# Substitutions in a minibinder against GrpE

The target was the GrpE protein from Acidobacteriota: MSLENPDSNSDVTASSGLDPEHQLAEATPAPEVADEVQKLTEERDALQDRLLRALAEADNARKRYARELQDARQLATAETARPFLSVVDSFDRAQAHAASGSVDELRKGMDLLHRQLLDAARKAGLEPIASQGQSFDPHLHEALEMVETTDAPDGQIVEELQRGYKLRDRLVRPAMVRVARRKG

The starting design was a three-helix minibinder of 70 residues: SAEEIIEEALDRFSRAYKDFKDDLDKPVDDKEDRAKRVKKLKKLFKAALAFFLALADGDEVAEFILKLIS

In silico complex, binder last:
Amino acid sequence: MSLENPDSNSDVTASSGLDPEHQLAEATPAPEVADEVQKLTEERDALQDRLLRALAEADNARKRYARELQDARQLATAETARPFLSVVDSFDRAQAHAASGSVDELRKGMDLLHRQLLDAARKAGLEPIASQGQSFDPHLHEALEMVETTDAPDGQIVEELQRGYKLRDRLVRPAMVRVARRKG
Amino acid sequence: SAEEIIEEALDRFSRAYKDFKDDLDKPVDDKEDRAKRVKKLKKLFKAALAFFLALADGDEVAEFILKLIS
């Protein structure tokens, strides 16, 4: 496919100036070349139109995807807020009791708040790390002390000193543990 | 990182919860002592909110809830 038909400007041989008209590009492309330029122009225009439609379709898809993502975020925000409303209700009740000086009702309200908050955390994916009786795993546990014993296999956790937590599959903090060392 | 933010918020909530529970064992004789207890309760609620929001990653929920406790 040639876009380089050069016949619009032919070399003039009469640099001596005998015939000035030969110095100008008066050559009209041959009919076969003019037809080829026409076909190539029509093909280029058709390809440009297809490109513009494809770009518009991609832009429309991009806009639709962005809207769908935002809608999903709004739904996730509402679902996250729902358990917290129970915590807000517990706070309002506790505030009224604290102002009145009712210690027993305030203590009951605080125990409920604590349970509700931990339950909401578990629903969000916060899980305690199993320790007692498990094999030591340096990805989940931190050994603060080794204990020589015959009561447990080498490398087994014999005591949890501090509870560890993970959020889904990511470590928030390791469990602090004592690990058995077999007498050798 | 997000895990470090969640751990810090959990620690702050746990300390504030224990501090408030310990305060409930103290005698409260006058209006000033009750006002101090209410301030500790507000501090505990803010810590609980911060912990919950660290889990939820939701700024719009935070603003709504903060208006409710002011």
């Amino acid at each position: 496919m040639s876009l380089e038909n050069p016949d619009s400007n032919s070399d003039v041989t009469a640099s001596s100036g005998l015939d000035p008209e030969h110095q100008l590009a008066e050559a009209t492309p041959a009919p076969e070349v003019a037809d080829e330029v026409q076909k190539l122009t029509e093909e280029r225009d058709a390809l440009q139109d297809r490109l513009l439609r494809a770009l518009a379709e991609a832009d429309n898809a991009r806009k639709r995807y962005a809207r769908e993502l935002q809608d999903a975020r709004q739904l996730a925000t509402a679902e996250t807020a729902r358990p917290f409303l129970s915590v807000v209700d517990s706070f309002d009740r506790a505030q009224a009791h604290a102002a009145s000086g009712s210690v027993d009702e305030l203590r009951k309200g605080m125990d409920l708040l604590h349970r509700q908050l931990l339950d909401a955390a578990r629903k969000a994916g916060l899980e305690p790390i199993a320790s007692q009786g498990q094999s030591f795993d340096p990805h989940l546990h931190e050994a603060l002390e080794m204990v020589e014993t015959t009561d447990a296999p080498d490398g087994q956790i014999v005591e949890e000193l501090q509870r560890g937590y993970k959020l889904r599959d990511r470590l928030v903090r390791p469990a602090m543990v004592r690990v058995a060392r077999r007498k050798g | 990182s997000a895990e470090e933010i969640i751990e810090e918020a959990l620690d702050r909530f746990s300390r504030a919860y224990k501090d408030f529970k310990d305060d409930l064992d103290k005698p409260v004789d006058d209006k000033e002592d009750r006002a101090k207890r209410v301030k500790k309760l507000k501090k505990l609620f803010k810590a609980a909110l911060a912990f919950f929001l660290a889990l939820a990653d939701g700024d719009e929920v935070a603003e709504f809830i903060l208006k409710l406790i002011s």

The site was mostly helical. Binder helix 1 ran from the target's strand residues Y165 and R170 to R173, past H114 and M110, to R107. Helix 2 covered a nonpolar surface including F84, F91 and L117, and helix 3 reached T77. Throughout, residues numbered above 70 belong to the target and the rest to the binder.

All structures and binding effects described here came from a prediction model, not from experiments. Each mutant was built on and compared with the template, the best design up to that point.

## 1. F13→L

This helix 1 substitution had an essentially neutral predicted effect, and the starting design remained the template. F13 had rested on the target's H114 and L117, whereas leucine made no lasting contact. Binder L44 and A48 gained packing on F91, which may have compensated.

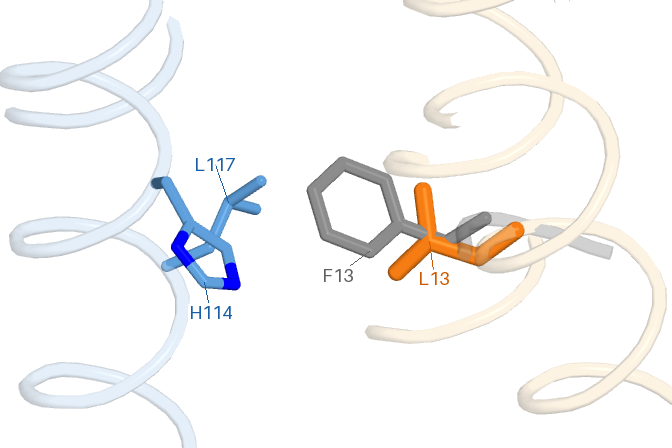
F13→L beside target H114 and L117, with the old side chain gray, the new one orange and target residues blue. Each close-up shows one of several predicted models, with close polar atoms joined by dashes; the description keeps to bonds found in a majority of the models.

## 2. F45→K

With lysine at this helix 2 position, the mutant was a far better predicted binder and became the template. Phenylalanine had packed against F84, V88 and F91. Lysine kept the F91 contact and added a salt bridge to D92. Its hydrocarbon stem and charged tip probably suited this border between nonpolar and acidic surface. Elsewhere, L44 and A48 met F91, and Y17 hydrogen-bonded to the M110 backbone.

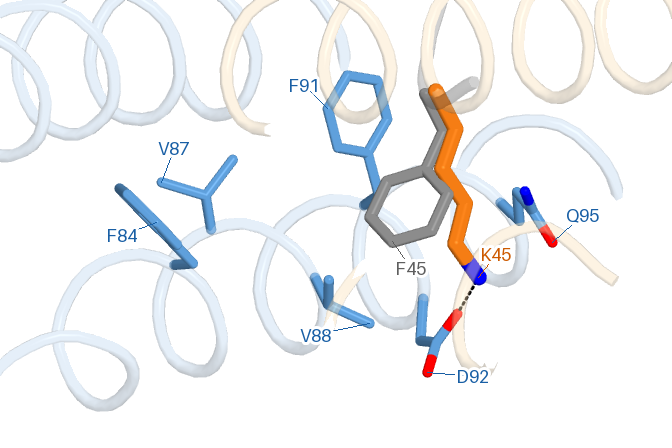
F45→K with target F84, V88, F91 and D92.

## 3. E7→Q, F20→W, K45→M, D57→R

The predicted effect was strongly negative, so the template stayed. The model could not place this mutant reliably, leaving its contacts unknown. Methionine could not have kept K45's salt bridge to D92, tryptophan might have crowded L106 and M110, and R57 might have repelled R168. No single cause could be isolated.

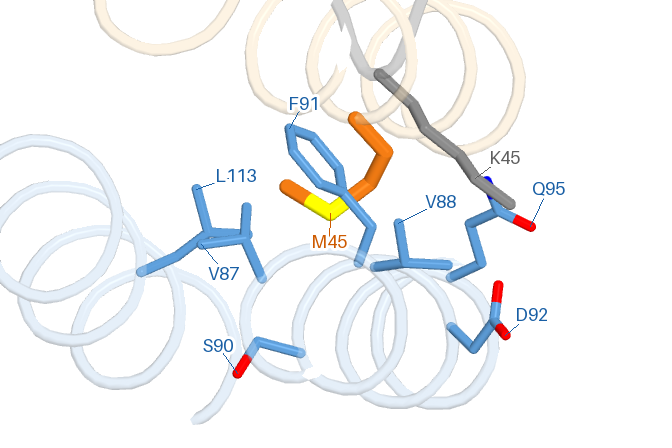
K45→M near target F91 and D92, with the mutant laid onto the template's pose.

## 4. V38→K

This helix 2 mutant was a much poorer predicted binder and was discarded. Valine had nestled against the target's A98 and A99, but lysine found no stable partner. Binder F64 also lost its contact with L85. The alanines offered no complementary charge and probably favored a compact, nonpolar neighbor.

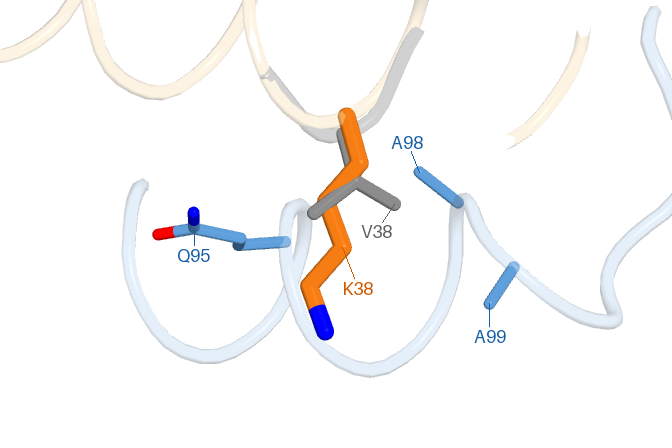
V38→K beside target Q95, A98 and A99.

## 5. F13→H

Histidine had a strongly negative predicted effect and was not kept. Like phenylalanine, it touched L117, while Y17 switched its hydrogen bond from the M110 backbone to D111. These small changes did not explain so large a drop. Since leucine had been tolerated in the starting design, a polar ring beside L117 may have been the problem.

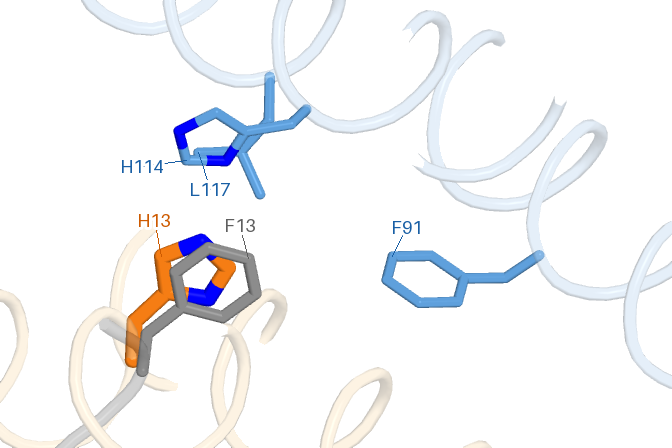
F13→H with target F91, H114 and L117.

## 6. E3→Y, I6→Y, F13→I, L44→Y

Together these made a far poorer predicted binder, and the template stood. Y3 replaced a salt bridge to R170 with a hydrogen bond and packing, Y6 extended to L167, and I13 still touched L117. Y44 spread beyond F91 to M110, H114 and L117. However, F51 lost L117 and E60 lost its hydrogen bond to T77. The added bulk may have disturbed the fit despite the new contacts.

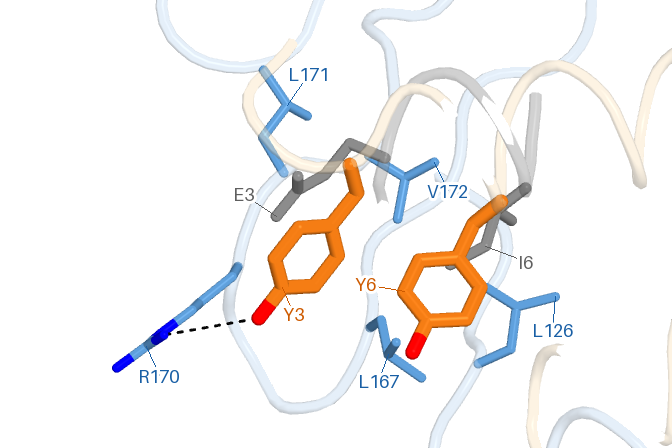
E3→Y and I6→Y near target L167, R170 and V172.

## 7. E7→Q, L10→T, D11→W, V61→N

The predicted effect of this set was sharply negative, and it was dropped. Q7 stayed against R173 and bonded to the V172 backbone, but T10 lost Y165 and W11 gave up the salt bridge to R173. On helix 3, N61 only grazed R73 and T77, where valine had packed on T77 and T80. Any of these losses could have contributed.

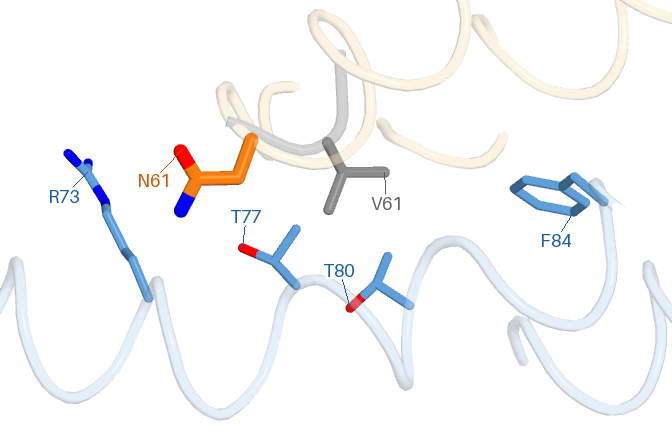
V61→N with target R73, T77 and T80.

## 8. K21→Y

Predicted binding was about unchanged by this helix 1 substitution, so the template was retained. Lysine had formed a salt bridge with D111. Tyrosine hydrogen-bonded to that same aspartate and lay against R107 and M110, apparently an even trade of charge pairing for packing.

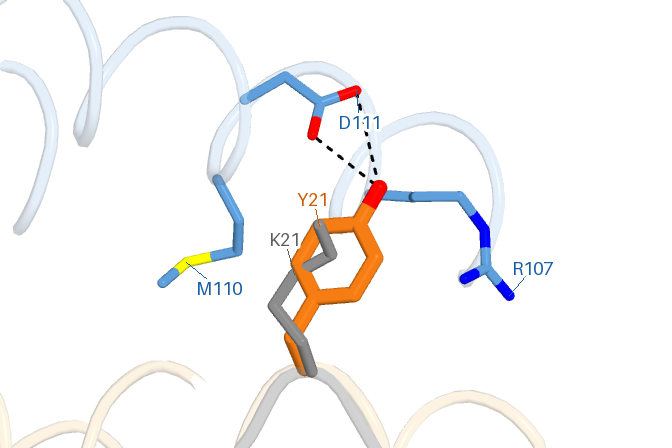
K21→Y with target R107, M110 and D111.

## 9. Y17→W, E60→Q, F64→W, L68→V

This mutant was a poorer predicted binder and was set aside. W17 reached L113 and L117 but lost tyrosine's bond to the M110 backbone, and the nearby salt bridge from K21 to D111 disappeared. On helix 3, Q60 touched T77 without a hydrogen bond, W64 traded A81 for F84, and the shorter V68 left L85. Larger rings apparently did not offset the losses.

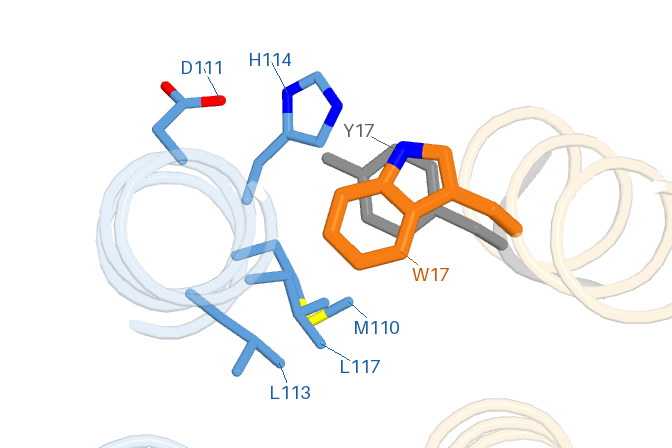
Y17→W among target M110, L113, H114 and L117.

## 10. E7→K, R34→Y, F51→I, L68→F

The combination had a negative predicted effect and was not carried forward. F51 had spanned L117, A121 and L126, while isoleucine held none of them. K7 still touched R173, now pairing like charges. Position 34 shifted from G101 to A99, and position 68 from L85 to V88. Losing the ring at 51 was a plausible but untested cause.

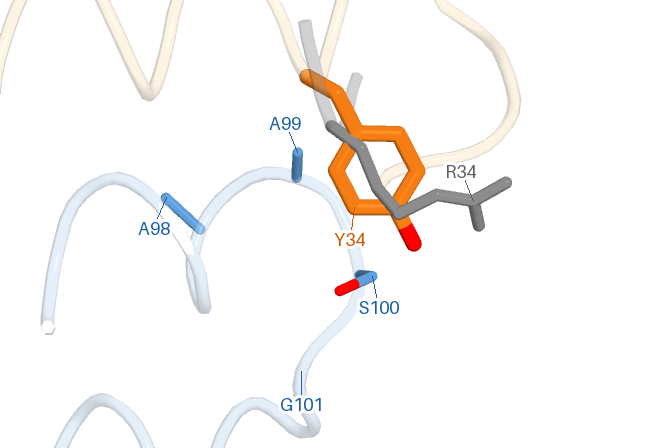
R34→Y near target A99 and G101.

## 11. L24→A, L41→K, L44→I, L55→A

The result was a much poorer predicted binder, leaving the template in place. No dependable binding arrangement emerged. In the template, L24 had covered L106 and R107, L44 had touched F91, and L55 had met A121, A124 and L126. L41 had sat among F91, A94, Q95 and M110. Trimming leucines to alanine and putting a charge in that largely nonpolar pocket could both have been costly.

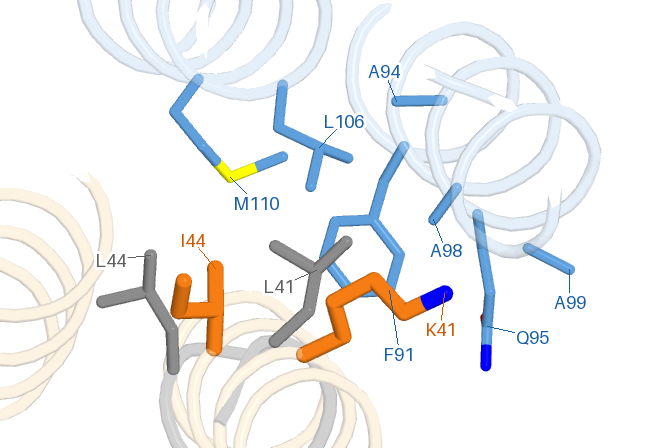
L41→K and L44→I near target F91, A94, Q95 and M110.

## 12. K42→M

The predicted effect was negligible, and the template kept its lysine. Both side chains merely brushed Q95 from helix 2, suggesting that this peripheral position depended little on charge.

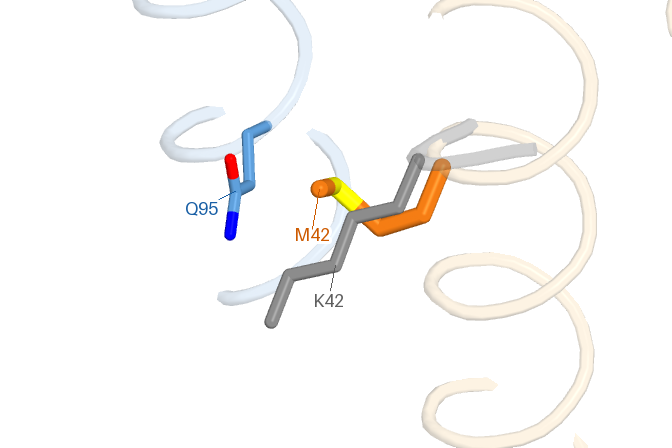
K42→M beside target Q95.

## 13. V38→S

Serine gave a poorer predicted binder and was not adopted. It hydrogen-bonded to Q95 but gave up valine's packing on A98 and A99. The penalty was smaller than with lysine, yet both results suggested a preference for nonpolar contact here.

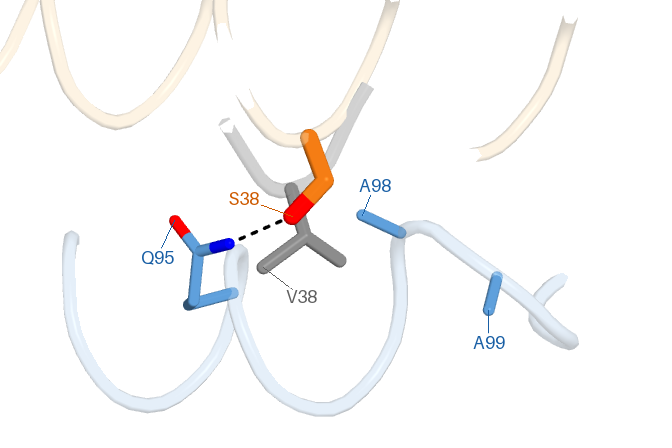
V38→S with target Q95, A98 and A99.

## 14. E3→M, D11→W, L41→K, D57→Y

The predicted effect was heavily negative, so the template was unchanged. The mutant's position on the target was too uncertain to interpret. It lacked the acids that had paired with R170 and R173, and it altered loop residue 57 near R168. It also shared L41→K with mutant 11, which cast suspicion on that substitution without isolating it.

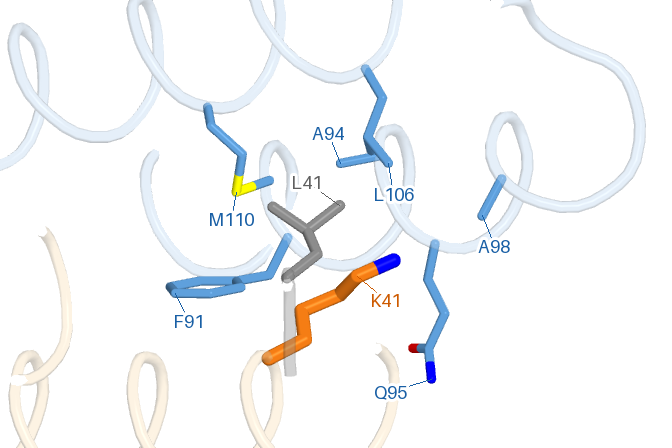
L41→K among target F91, A94, Q95 and M110.

## 15. Y17→P

Proline had a negative predicted effect and was rejected. Tyrosine had packed on M110 and H114 and bonded to the M110 backbone, whereas proline only skimmed D111. The salt bridges from K21 to D111 and from D25 to R107 also vanished. Proline lacks a backbone NH, so it may have distorted helix 1 as well as removing the ring.

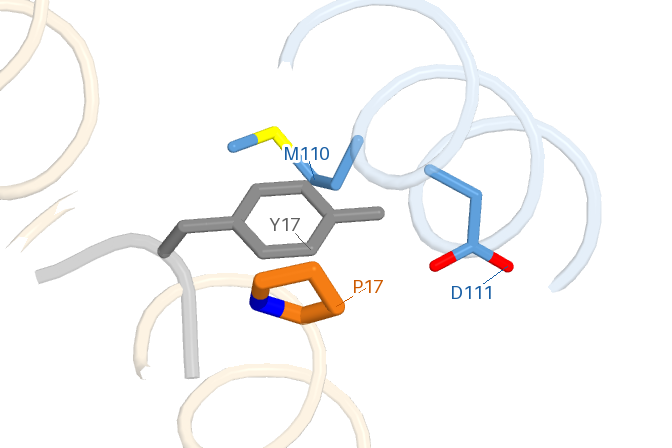
Y17→P near target M110 and D111, with the template laid onto the mutant's pose.

## 16. A2→Q, I6→V, K21→Y, L44→A

This mutant was a better predicted binder and became the template. Where A2 had made no consistent contact, glutamine packed on L167 and hydrogen-bonded to R170. V6 touched the strands only lightly, loosening isoleucine's hold on V172, while A44 still met F91. Y21 again lay against R107 and M110 and bonded to D111. Because K21→Y alone had been neutral, the gain probably involved the other substitutions, though none could be credited individually.

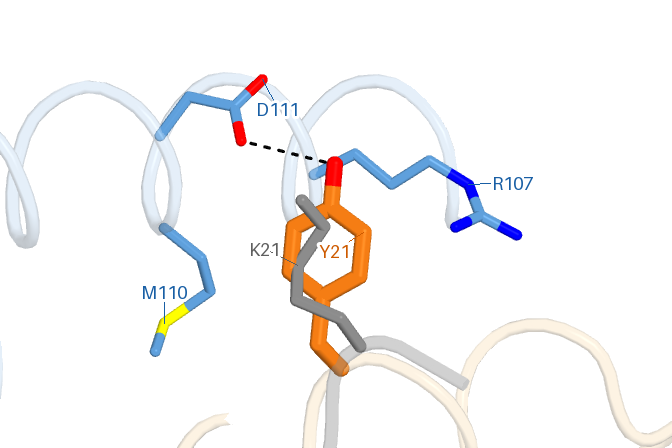
K21→Y against target R107, M110 and D111.

## The final design and the target's preferences

Mutant 16 was the best overall, carrying A2→Q, I6→V, K21→Y, L44→A and F45→K: SQEEIVEEALDRFSRAYKDFYDDLDKPVDDKEDRAKRVKKLKKAKKAALAFFLALADGDEVAEFILKLIS

It was a far better predicted binder than the starting design, with a confidently modelled interface.

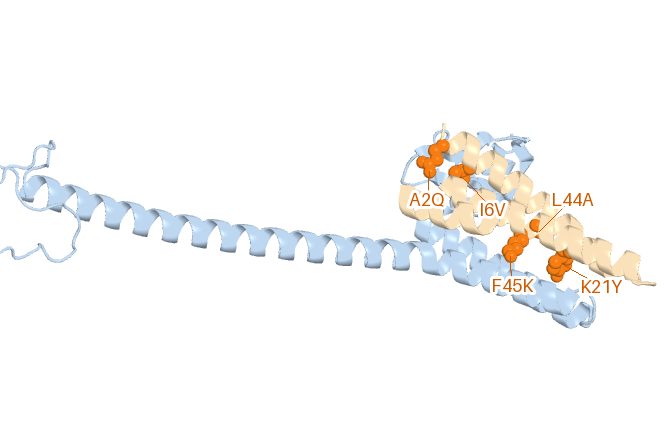
The final complex, with the target pale blue, the binder pale orange and side chains differing from the start as orange spheres.

The predictions favored a nonpolar center bordered by matched polar groups. The clearest preference was for lysine at binder position 45, lying on F91 and pairing with D92. Around it, L41, F51, F52 and L55 covered the nonpolar surface from F91 to L117 and A121, with V61, F64 and I65 extending the packing along helix 3. On helix 1, Y17 supplied a ring and a hydrogen bond at M110, and the acids E3, D11 and D25 faced R170, R173 and R107. Q2 added a polar contact to R170. Most of these roles rested on contacts or grouped substitutions rather than single tests.

Position 21 accepted lysine or tyrosine, 42 lysine or methionine, and 13 phenylalanine or, in the starting design, leucine. Valine was preferred at 38, although its contacts did not persist in the final model. The predictions argued against lysine or serine at 38, histidine at 13 and proline at 17. Less directly, they disfavored a charge at 41, smaller side chains at 51 and 55, and removal of the acids facing the target's arginines.